The target is a bacterial protein containing an Activator of Hsp90 ATPase homologue 1/2-like C-terminal domain: MSAPTSPPPAQVTVSVSVLGSPDKAWHAFTDPGSIVEWNFASPDWCCPSAKNELREGGAFCYRMEARDGSFGFDFEGVFLELSFPTRIRYALGPDREVTVQFLQQGSTTLVSQSFIPESTHTLEQQKAGWQSILESYKKHVETAAAPRPSVH

Our starting design is a helical minibinder of 87 residues: GIVERLLELYRNIKLEDLEKEARKIIKEYVKNVDDSEKVLEKLKKAIRKEMNRGDYSFSLIMFLHKNYKEVVEFFKELEEKKKKKKQ

Modelled complex:
């Protein structure tokens, strides 16, 4: 008796090159103060709050809202690996793992996200969505001041 | 209906052409205030359905939301024309 098996789905990768070190890129990627500034795919949306437990097994929840107030949802997951400053793995659900890598290339860092595509949309459409968020991240890293976490 | 046509468009056309072609579809469906209200409700439902999927697509949510905004703008235009005729 044989059970049906599928080949493992191929991963796809999106990437940006950002000015600065892997340490800087990592902190901008993981700091809630930074995340609220970049975690949206278009200027019609925003991320008004971000929370994460930055540890293996820790949860994250990033609030996504249309700026016109019409819609909102939570982008949630769990960290699987946090290898500062070069690698993050996280899960968005069963079989929805994402690997983030930070590779130093001289004065820049190549930041890549690799994931298993879902079956209901073309690879181009999925890459475009993920790439748009990475472009927002790049813009933030290269134009914004680093958040200061101190409160009195 | 309009949602099915917008979804079919999204699946079958390159991303840079989507907005132009979607606007044509919207203009076919939105001709008066009552049409725009019906289309807005259908688009809201489609967006919420996609948001509730475990494997949702940011690109699709953004596409549907942009079309929602286009219908809101057509609704405003139709309301302005109605006011001018009543004067």
């Amino acid at each position: 008796m044989s059970a049906p098996t599928s080949p493992p789905p191929a991963q796809v990768t999106v990437s940006v090159s950002v000015l600065g070190s892997p340490d800087k890129a990592w902190h901008a990627f993981t700091d809630p103060g930074s995340i609220v500034e970049w975690n949206f795919a278009s200027p019609d949306w925003c991320c008004p709050s971000a929370k994460n437990e930055l540890r293996e097994g820790g949860a994250f929840c990033y609030r996504m809202e249309a700026r016109d107030g019409s819609f909102g949802f939570d982008f949630e997951g769990v960290f699987l690996e946090l290898s500062f400053p070069t690698r993050i793995r996280y899960a968005l659900g069963p079989d929805r793992e994402v690997t983030v890598q930070f590779l130093q290339q001289g004065s820049t860092t190549l930041v890549s996200q690799s994931f298993i595509p879902e079956s209901t949309h073309t690879l181009e459409q999925q890459k475009a969505g993920w790439q748009s968020i990475l472009e927002s991240y790049k813009k933030h890293v290269e134009t914004a001041a680093a958040p200061r976490p101190s409160v009195h | 209906g309009i949602v099915e046509r917008l979804l079919e468009l999204y699946r079958n056309i390159k991303l840079e052409d989507l907005e132009k072609e979607a606007r044509k579809i919207i203009k076919e469906y939105v001709k008066n205030v009552d049409d725009s209200e019906k289309v807005l409700e259908k688009l809201k439902k489609a967006i919420r359905k996609e948001m509730n999927r475990g494997d949702y697509s940011f690109s699709l949510i953004m596409f549907l939301h942009k079309n929602y905004k286009e219908v809101v703008e057509f609704f405003k235009e139709l309301e302005e024309k109605k006011k001018k005729k009543k004067q």

The site on the target is rich in aromatic side chains: Trp45 and Phe71 in loops, Phe73 and Phe75 on a strand. Alongside them are a loop carrying Glu118, Thr120 and His121, and a helix bearing Gln125, Gly129, Trp130 and Ile133. The binder meets this surface mainly with its third and fourth helices and the loop between them.

Every structure and outcome here is computed, and no affinity has been measured. Each trial mutates the binder and is compared with the best design so far, the incumbent.

We begin with E50D, D55E, F58M and K69P. In the binder's starting pose, Glu50 grazes the target's His121, Asp55 lies against the like-charged Glu118, Phe58 packs against Phe73, Phe75 and Ile133, and Lys69 forms a salt bridge with Asp44. The variant ranks far lower, and no reliable pose emerges. Losing a ring among aromatic neighbors could be costly, as could a proline in a helix, but we cannot separate the effects.

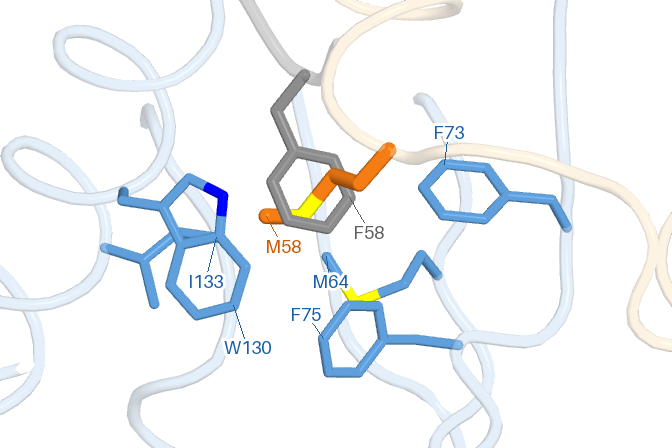
F58M near Met64, Phe73, Phe75, Trp130 and Ile133, with the old side chain gray, the new one orange and target residues blue. Dashes in these pictures mark polar contacts in a single prediction; the description keeps to bonds found in a majority of the models.

Trial two pairs R48F with S57Y. Arg48 just reaches the target's Phe71, while Ser57, in the binder's loop, rests on His121. This is computed to be strongly unfavorable, and the binder's placement is uncertain. One possibility is that tyrosine is too bulky for the space serine occupies.

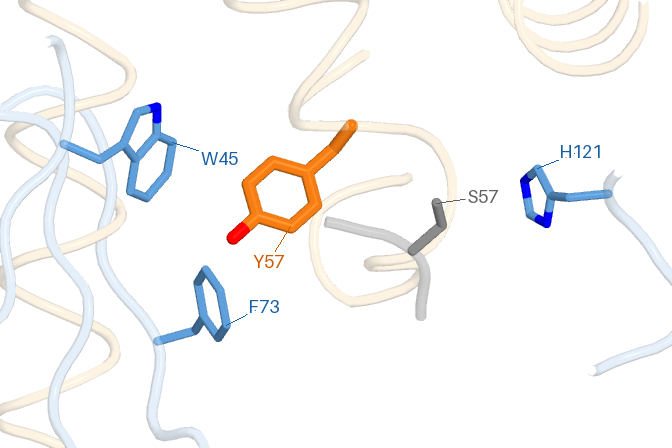
S57Y laid onto the earlier pose, with the target's Trp45, Phe73 and His121.

Next come S59A and Y68F, both in the fourth helix. Ser59 brushes the target's Gln125 and Gly129, and Tyr68 leans on its Phe71. The design ranks lower, without a dependable pose. Each mutation removes a hydroxyl, so a polar group may matter at one position or both.

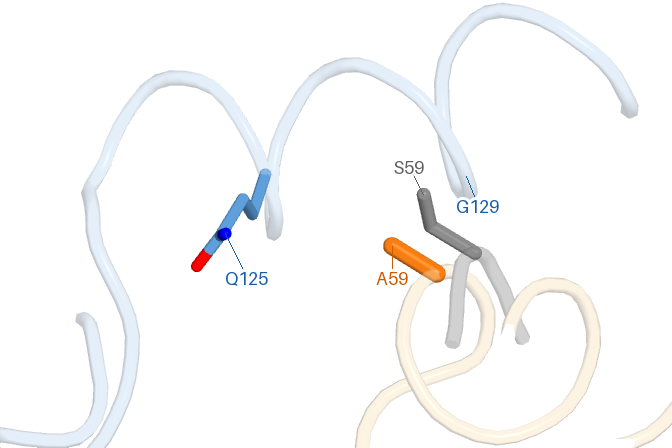
S59A beside the target's Gln125 and Gly129.

With I47D and M62V we change two hydrophobic contacts, Ile47 on the target's Phe71 and Met62 on its Trp45. The ranking drops steeply, and we have no trustworthy pose to inspect. Aspartate would put a charge against a nonpolar ring, while valine is short and a poor helix former. Either could contribute.

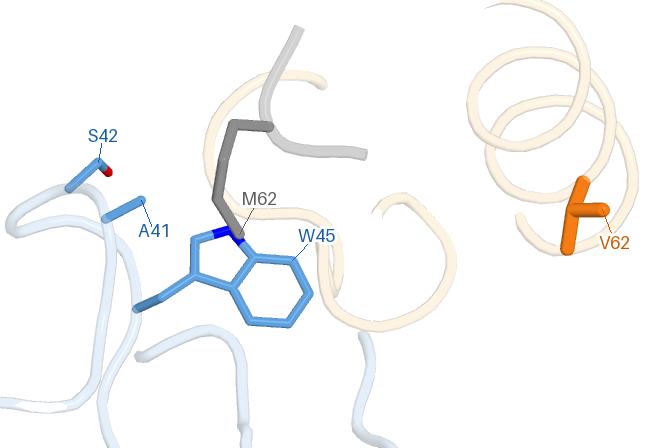
M62V overlaid on the earlier pose, near the target's Ala41, Ser42 and Trp45.

Trial five makes R11Q and Y68D. Arg11, in the first helix, lightly touches the target's Thr122 and Gln125; Tyr68 is the ring against Phe71. Here the computed effect is very unfavorable, and the pose is unresolved. Trading that ring for a carboxylate is the more obvious suspect, though it is not tested alone.

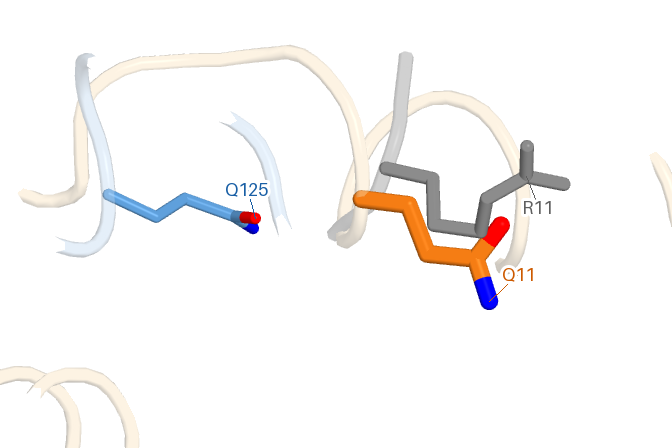
R11Q next to the target's Gln125.

Now consider A22S in the second helix and N67T in the fourth. Neither original residue has a steady contact with the target. This variant ranks far higher and becomes the incumbent, so both mutations carry forward. The new side chains also stay out of the interface, although the binder's Phe58 gains packing against the target's Gly129. The contacts do not explain so large a gain; an effect through the binder's own fold is conceivable.

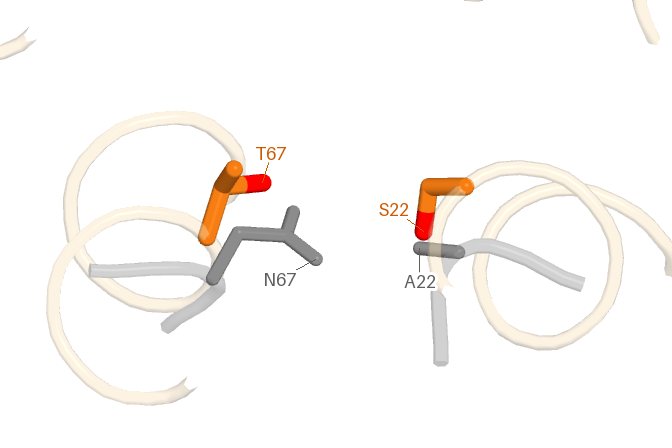
A22S and N67T, with no target residue close enough to be drawn.

On that background we try E50I and L60R. Glu50 now has no lasting partner, and Leu60 packs against the target's His121. The pair is computed to be strongly unfavorable. Ile50 finds no partner either. Arg60 keeps the His121 contact and adds a hydrogen bond to Thr120, but the binder's Met51 comes off Trp45. The added polar contact may be poor compensation for disturbed packing.

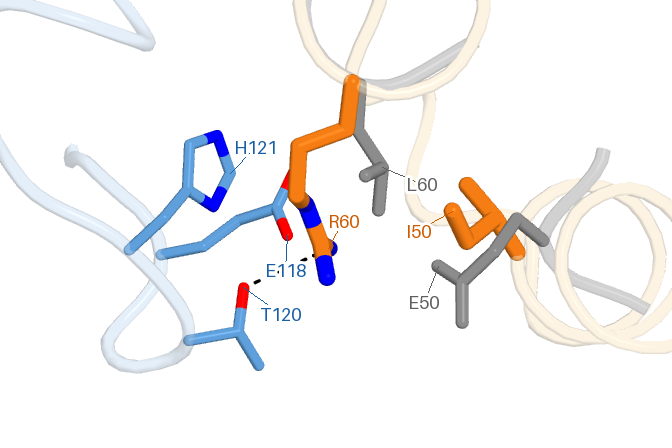
L60R and E50I, with the target's Glu118, Thr120 and His121.

Trial eight combines K44Q and R48Y in the third helix, where Lys44 lies along the target's Phe71 and Arg48 skims Ser70. It ranks much lower. Both new residues pack on Phe71, yet the binder's His65 loses its hydrogen bond to the target's Asp68. Crowding this target loop with another ring may upset the polar contacts nearby.

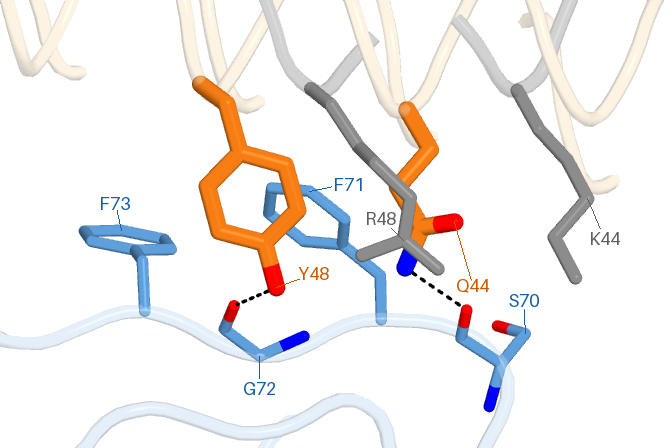
R48Y and K44Q beside the target's Ser70, Phe71, Gly72 and Phe73.

Then we have K44G with Y56R. Lys44 rests on Phe71, as before. In the incumbent, Tyr56 packs against the target's Phe73, Phe75 and Leu92 and hydrogen-bonds to the backbone of Asp74 and Glu76. The result is a large fall in rank. Gly44 hardly reaches Phe71, and Arg56 retains only the Phe73 and Asp74 contacts. Elsewhere, the binder's Tyr10 leaves His121, and its Phe58 leaves Gly129 and Trp130. Tyrosine probably suits this spot because it offers both a flat packing surface and a hydroxyl for the strand's backbone.

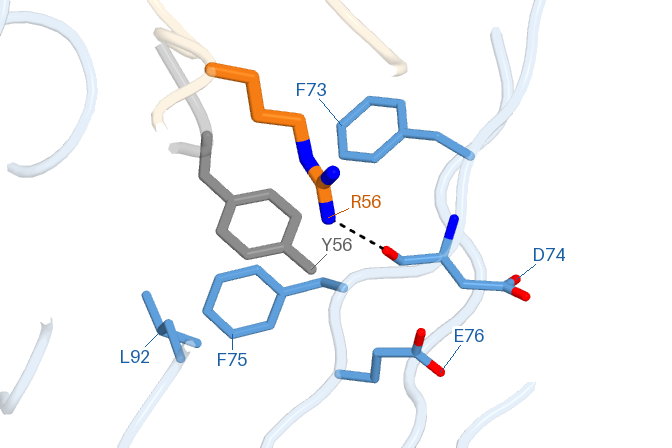
Y56R among the target's Phe73, Asp74, Phe75, Glu76 and Leu92.

Trial ten turns two isoleucines into leucines, I13L and I47L. Ile13, in a loop, grazes the target's Gln125, and Ile47 sits on Phe71. The change is computed to be unfavorable. Leu13 has no steady contact, while Leu47 still meets Phe71. Side-chain shape may matter, but these contacts say little about why.

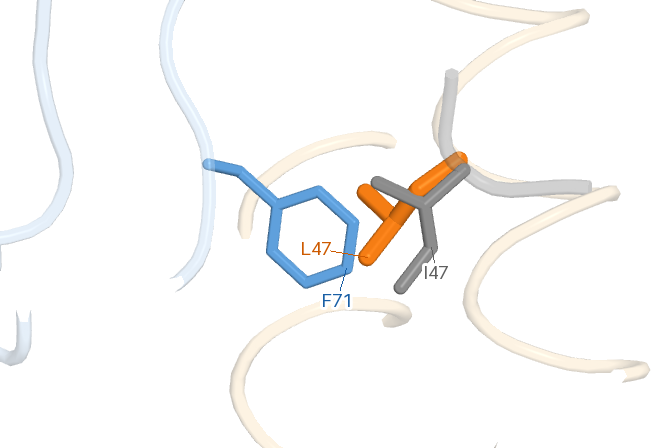
I47L against the target's Phe71.

Y10M and K44T follow. Tyr10 packs against the target's His121 and Gln125, with a backbone hydrogen bond to the latter, and Lys44 covers Phe71. The variant ranks below the incumbent. Met10 keeps only the packing on Gln125; Thr44 stays on Phe71, but the binder's Tyr68 loses touch with Ser70. The tyrosine ring at position 10 may be what lets one side chain span both partners.

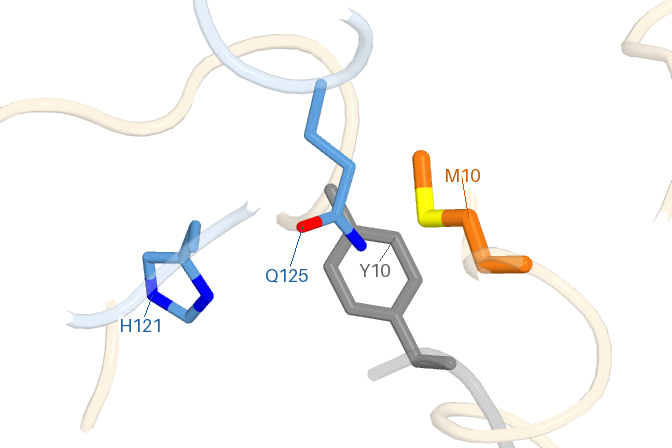
Y10M with the target's His121 and Gln125.

In trial twelve, K44I changes the lysine on Phe71, and G54Y replaces a loop glycine that barely reaches the target's Arg96. The computation finds this highly unfavorable. Ile44 holds on to Phe71 and Tyr54 picks up Leu92, Gly93 and Pro94, but the binder's Tyr56 loses its hydrogen bond to the Glu76 backbone. Glycine may allow a loop shape that seats Tyr56 well.

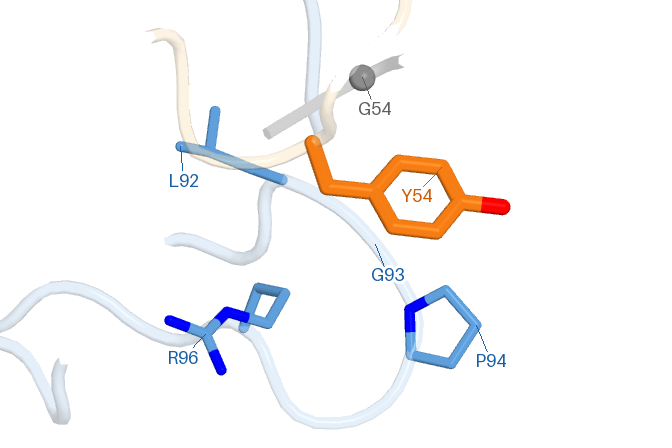
G54Y near the target's Leu92, Gly93, Pro94 and Arg96.

We return to the fourth helix with L60N and M62F. Leu60 contacts the target's His121, and Met62 contacts Ala41 and Trp45. Down the ranking goes, by a wide margin, with no convincing pose. Asparagine gives up nonpolar surface, and a rigid phenyl ring may fit badly where methionine can bend.

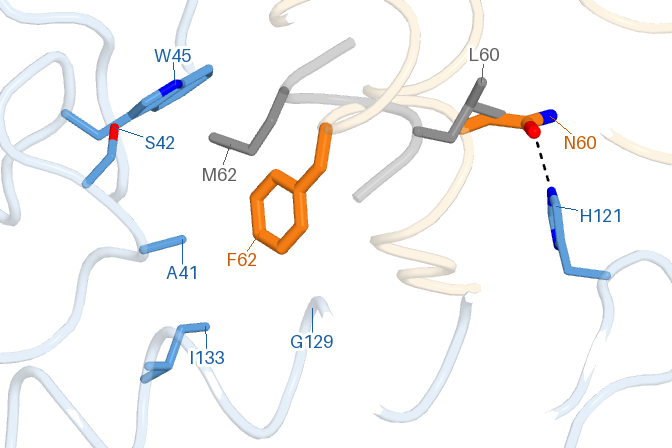
M62F and L60N, with target residues including Ala41, Ser42, Trp45 and His121.

Trial fourteen takes the neighbors L60F and I61V. Leu60 is on the target's His121, while Ile61 spans Trp45 and Phe73. This design ranks far lower. Phe60 still meets His121, but the shorter Val61 no longer reaches Phe73. The binder's Tyr56 also loses Leu92 and its hydrogen bonds to the Asp74 and Glu76 backbone, suggesting that changes in this helix spread to the adjoining loop.

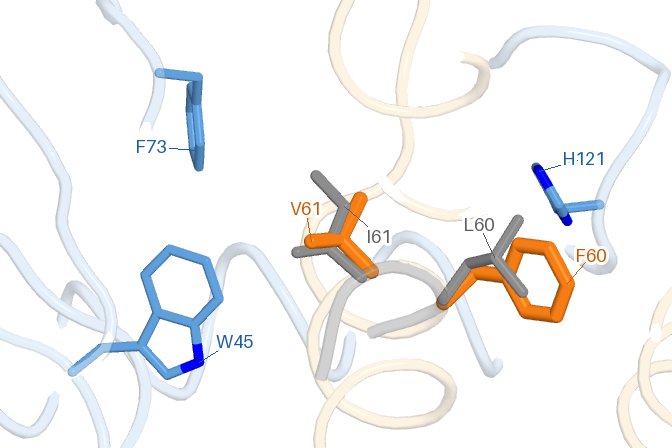
I61V and L60F, with the target's Trp45, Phe73 and His121.

Next we make I13A and M62L, replacing the isoleucine that brushes the target's Gln125 and the methionine on Ala41 and Trp45. The pair is computed to be favorable, and both mutations join the incumbent. Ala13 still grazes Gln125, while Leu62 keeps methionine's partners and adds Ser42. Leucine plausibly fills this space better than short valine or bulky phenylalanine, though alanine may share the credit.

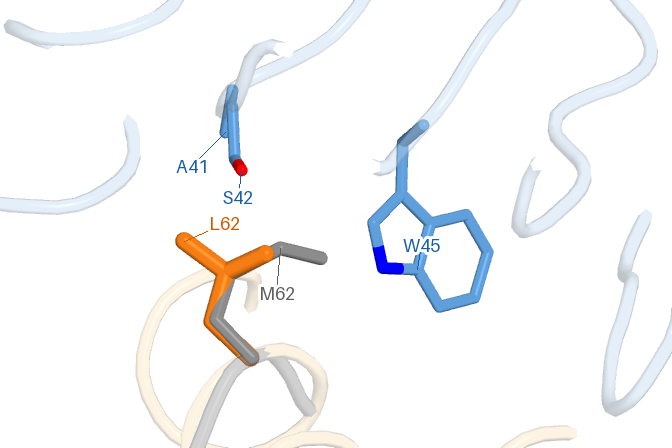
M62L against the target's Ala41, Ser42 and Trp45.

Trial sixteen brings Y10A and K69M. Tyr10 is the ring on the target's His121 and Gln125, and Lys69 makes the salt bridge to Asp44. The variant ranks lower. Ala10 keeps only the backbone hydrogen bond to Gln125, and Met69 merely brushes the target's Asp68. The binder gains hydrogen bonds to His121 from Ser59 and the Leu60 backbone, and swaps Leu15 for Lys14 against Glu124. However, its Met51 leaves Trp45 and its Tyr56 leaves Phe75. Removing the ring may let the binder shift, at the expense of that packing.

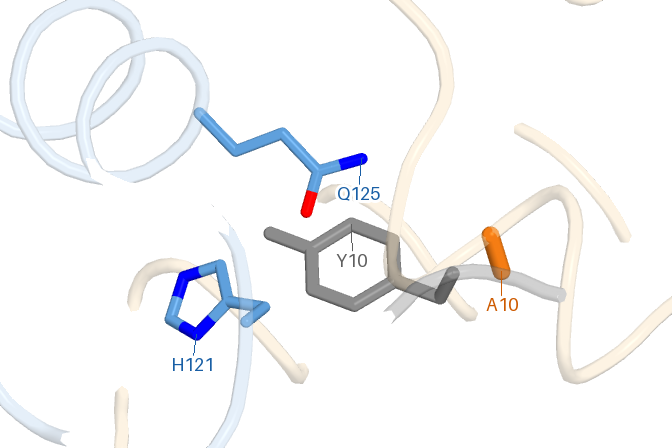
Y10A beside the target's His121 and Gln125.

Now take S36P, S57D, K69M and E73K together. The binder's Ser36 and Glu73 have no steady target contact, Ser57 only just touches His121, and Lys69 pairs with the target's Asp44. This combination ranks higher and becomes the incumbent. Pro36 and Lys73 stay clear of the target, and Met69 gives up the salt bridge, grazing Asp68. Asp57 both packs against His121 and hydrogen-bonds to it. The binder's Tyr56 backbone gains a hydrogen bond to Trp130, and Ser59 gains one to the Gly129 backbone, although Asp55 comes close to the like-charged Glu118 and Leu15 leaves Glu124. A compact hydrogen-bond acceptor beside histidine is a plausible benefit, but no mutation is isolated. Since K69M appears in both a lower- and a higher-ranking variant, the salt bridge seems dispensable, at least here.

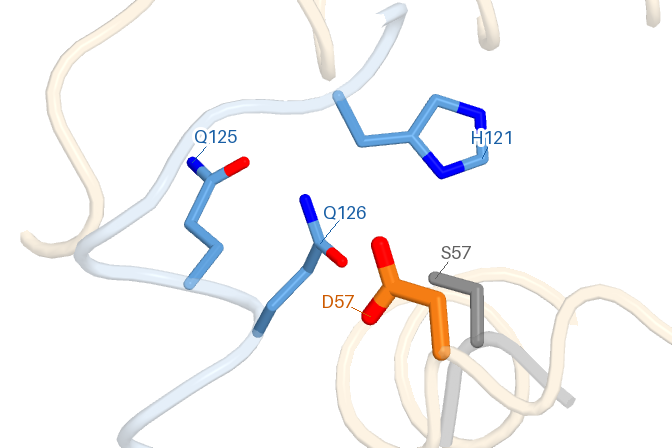
S57D with the target's His121, Gln125 and Gln126.

That design is the best overall. It carries I13A, A22S, S36P, S57D, M62L, N67T, K69M and E73K, ranks far above the start, and has a confidently predicted interface. Its sequence is: GIVERLLELYRNAKLEDLEKESRKIIKEYVKNVDDPEKVLEKLKKAIRKEMNRGDYDFSLILFLHKTYMEVVKFFKELEEKKKKKKQ

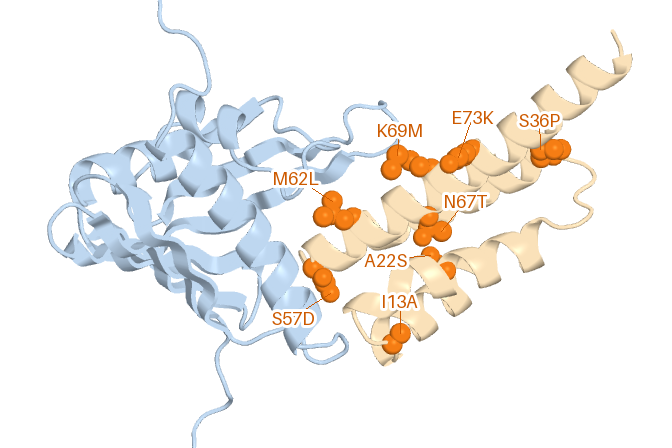
The final complex, with the target pale blue, the binder pale orange and side chains that differ from the start as orange spheres.

So what does this target want from a binder? The predictions favor close packing on its aromatic surface. The binder's Tyr56 covers Phe73, Phe75 and Leu92 while hydrogen-bonding to the strand's backbone, and Phe58 sits between those phenylalanines and the target helix. Trp45 takes medium-sized hydrophobic side chains: Met51, Ile61 and Leu62. Around Phe71, the favored set is Lys44, Ile47, Arg48 and Tyr68, with the binder's His65 hydrogen-bonding to the target's Trp45, Asp68 and Ser70. Toward His121 and Gln125, the predictions favor a ring at position 10, small polar residues such as Asp57 and Ser59, and keeping leucine at 60.

They weigh against removing the binder's interface rings, putting carboxylates against Phe71, shortening Ile61, and adding aromatic bulk at positions 48, 54, 57, 60 or 62. Because the mutations come in groups, each of these preferences is an inference. Throughout, a new contact tends to go unrewarded when existing packing or hydrogen bonds are lost, and positions away from the interface can still change the predicted result.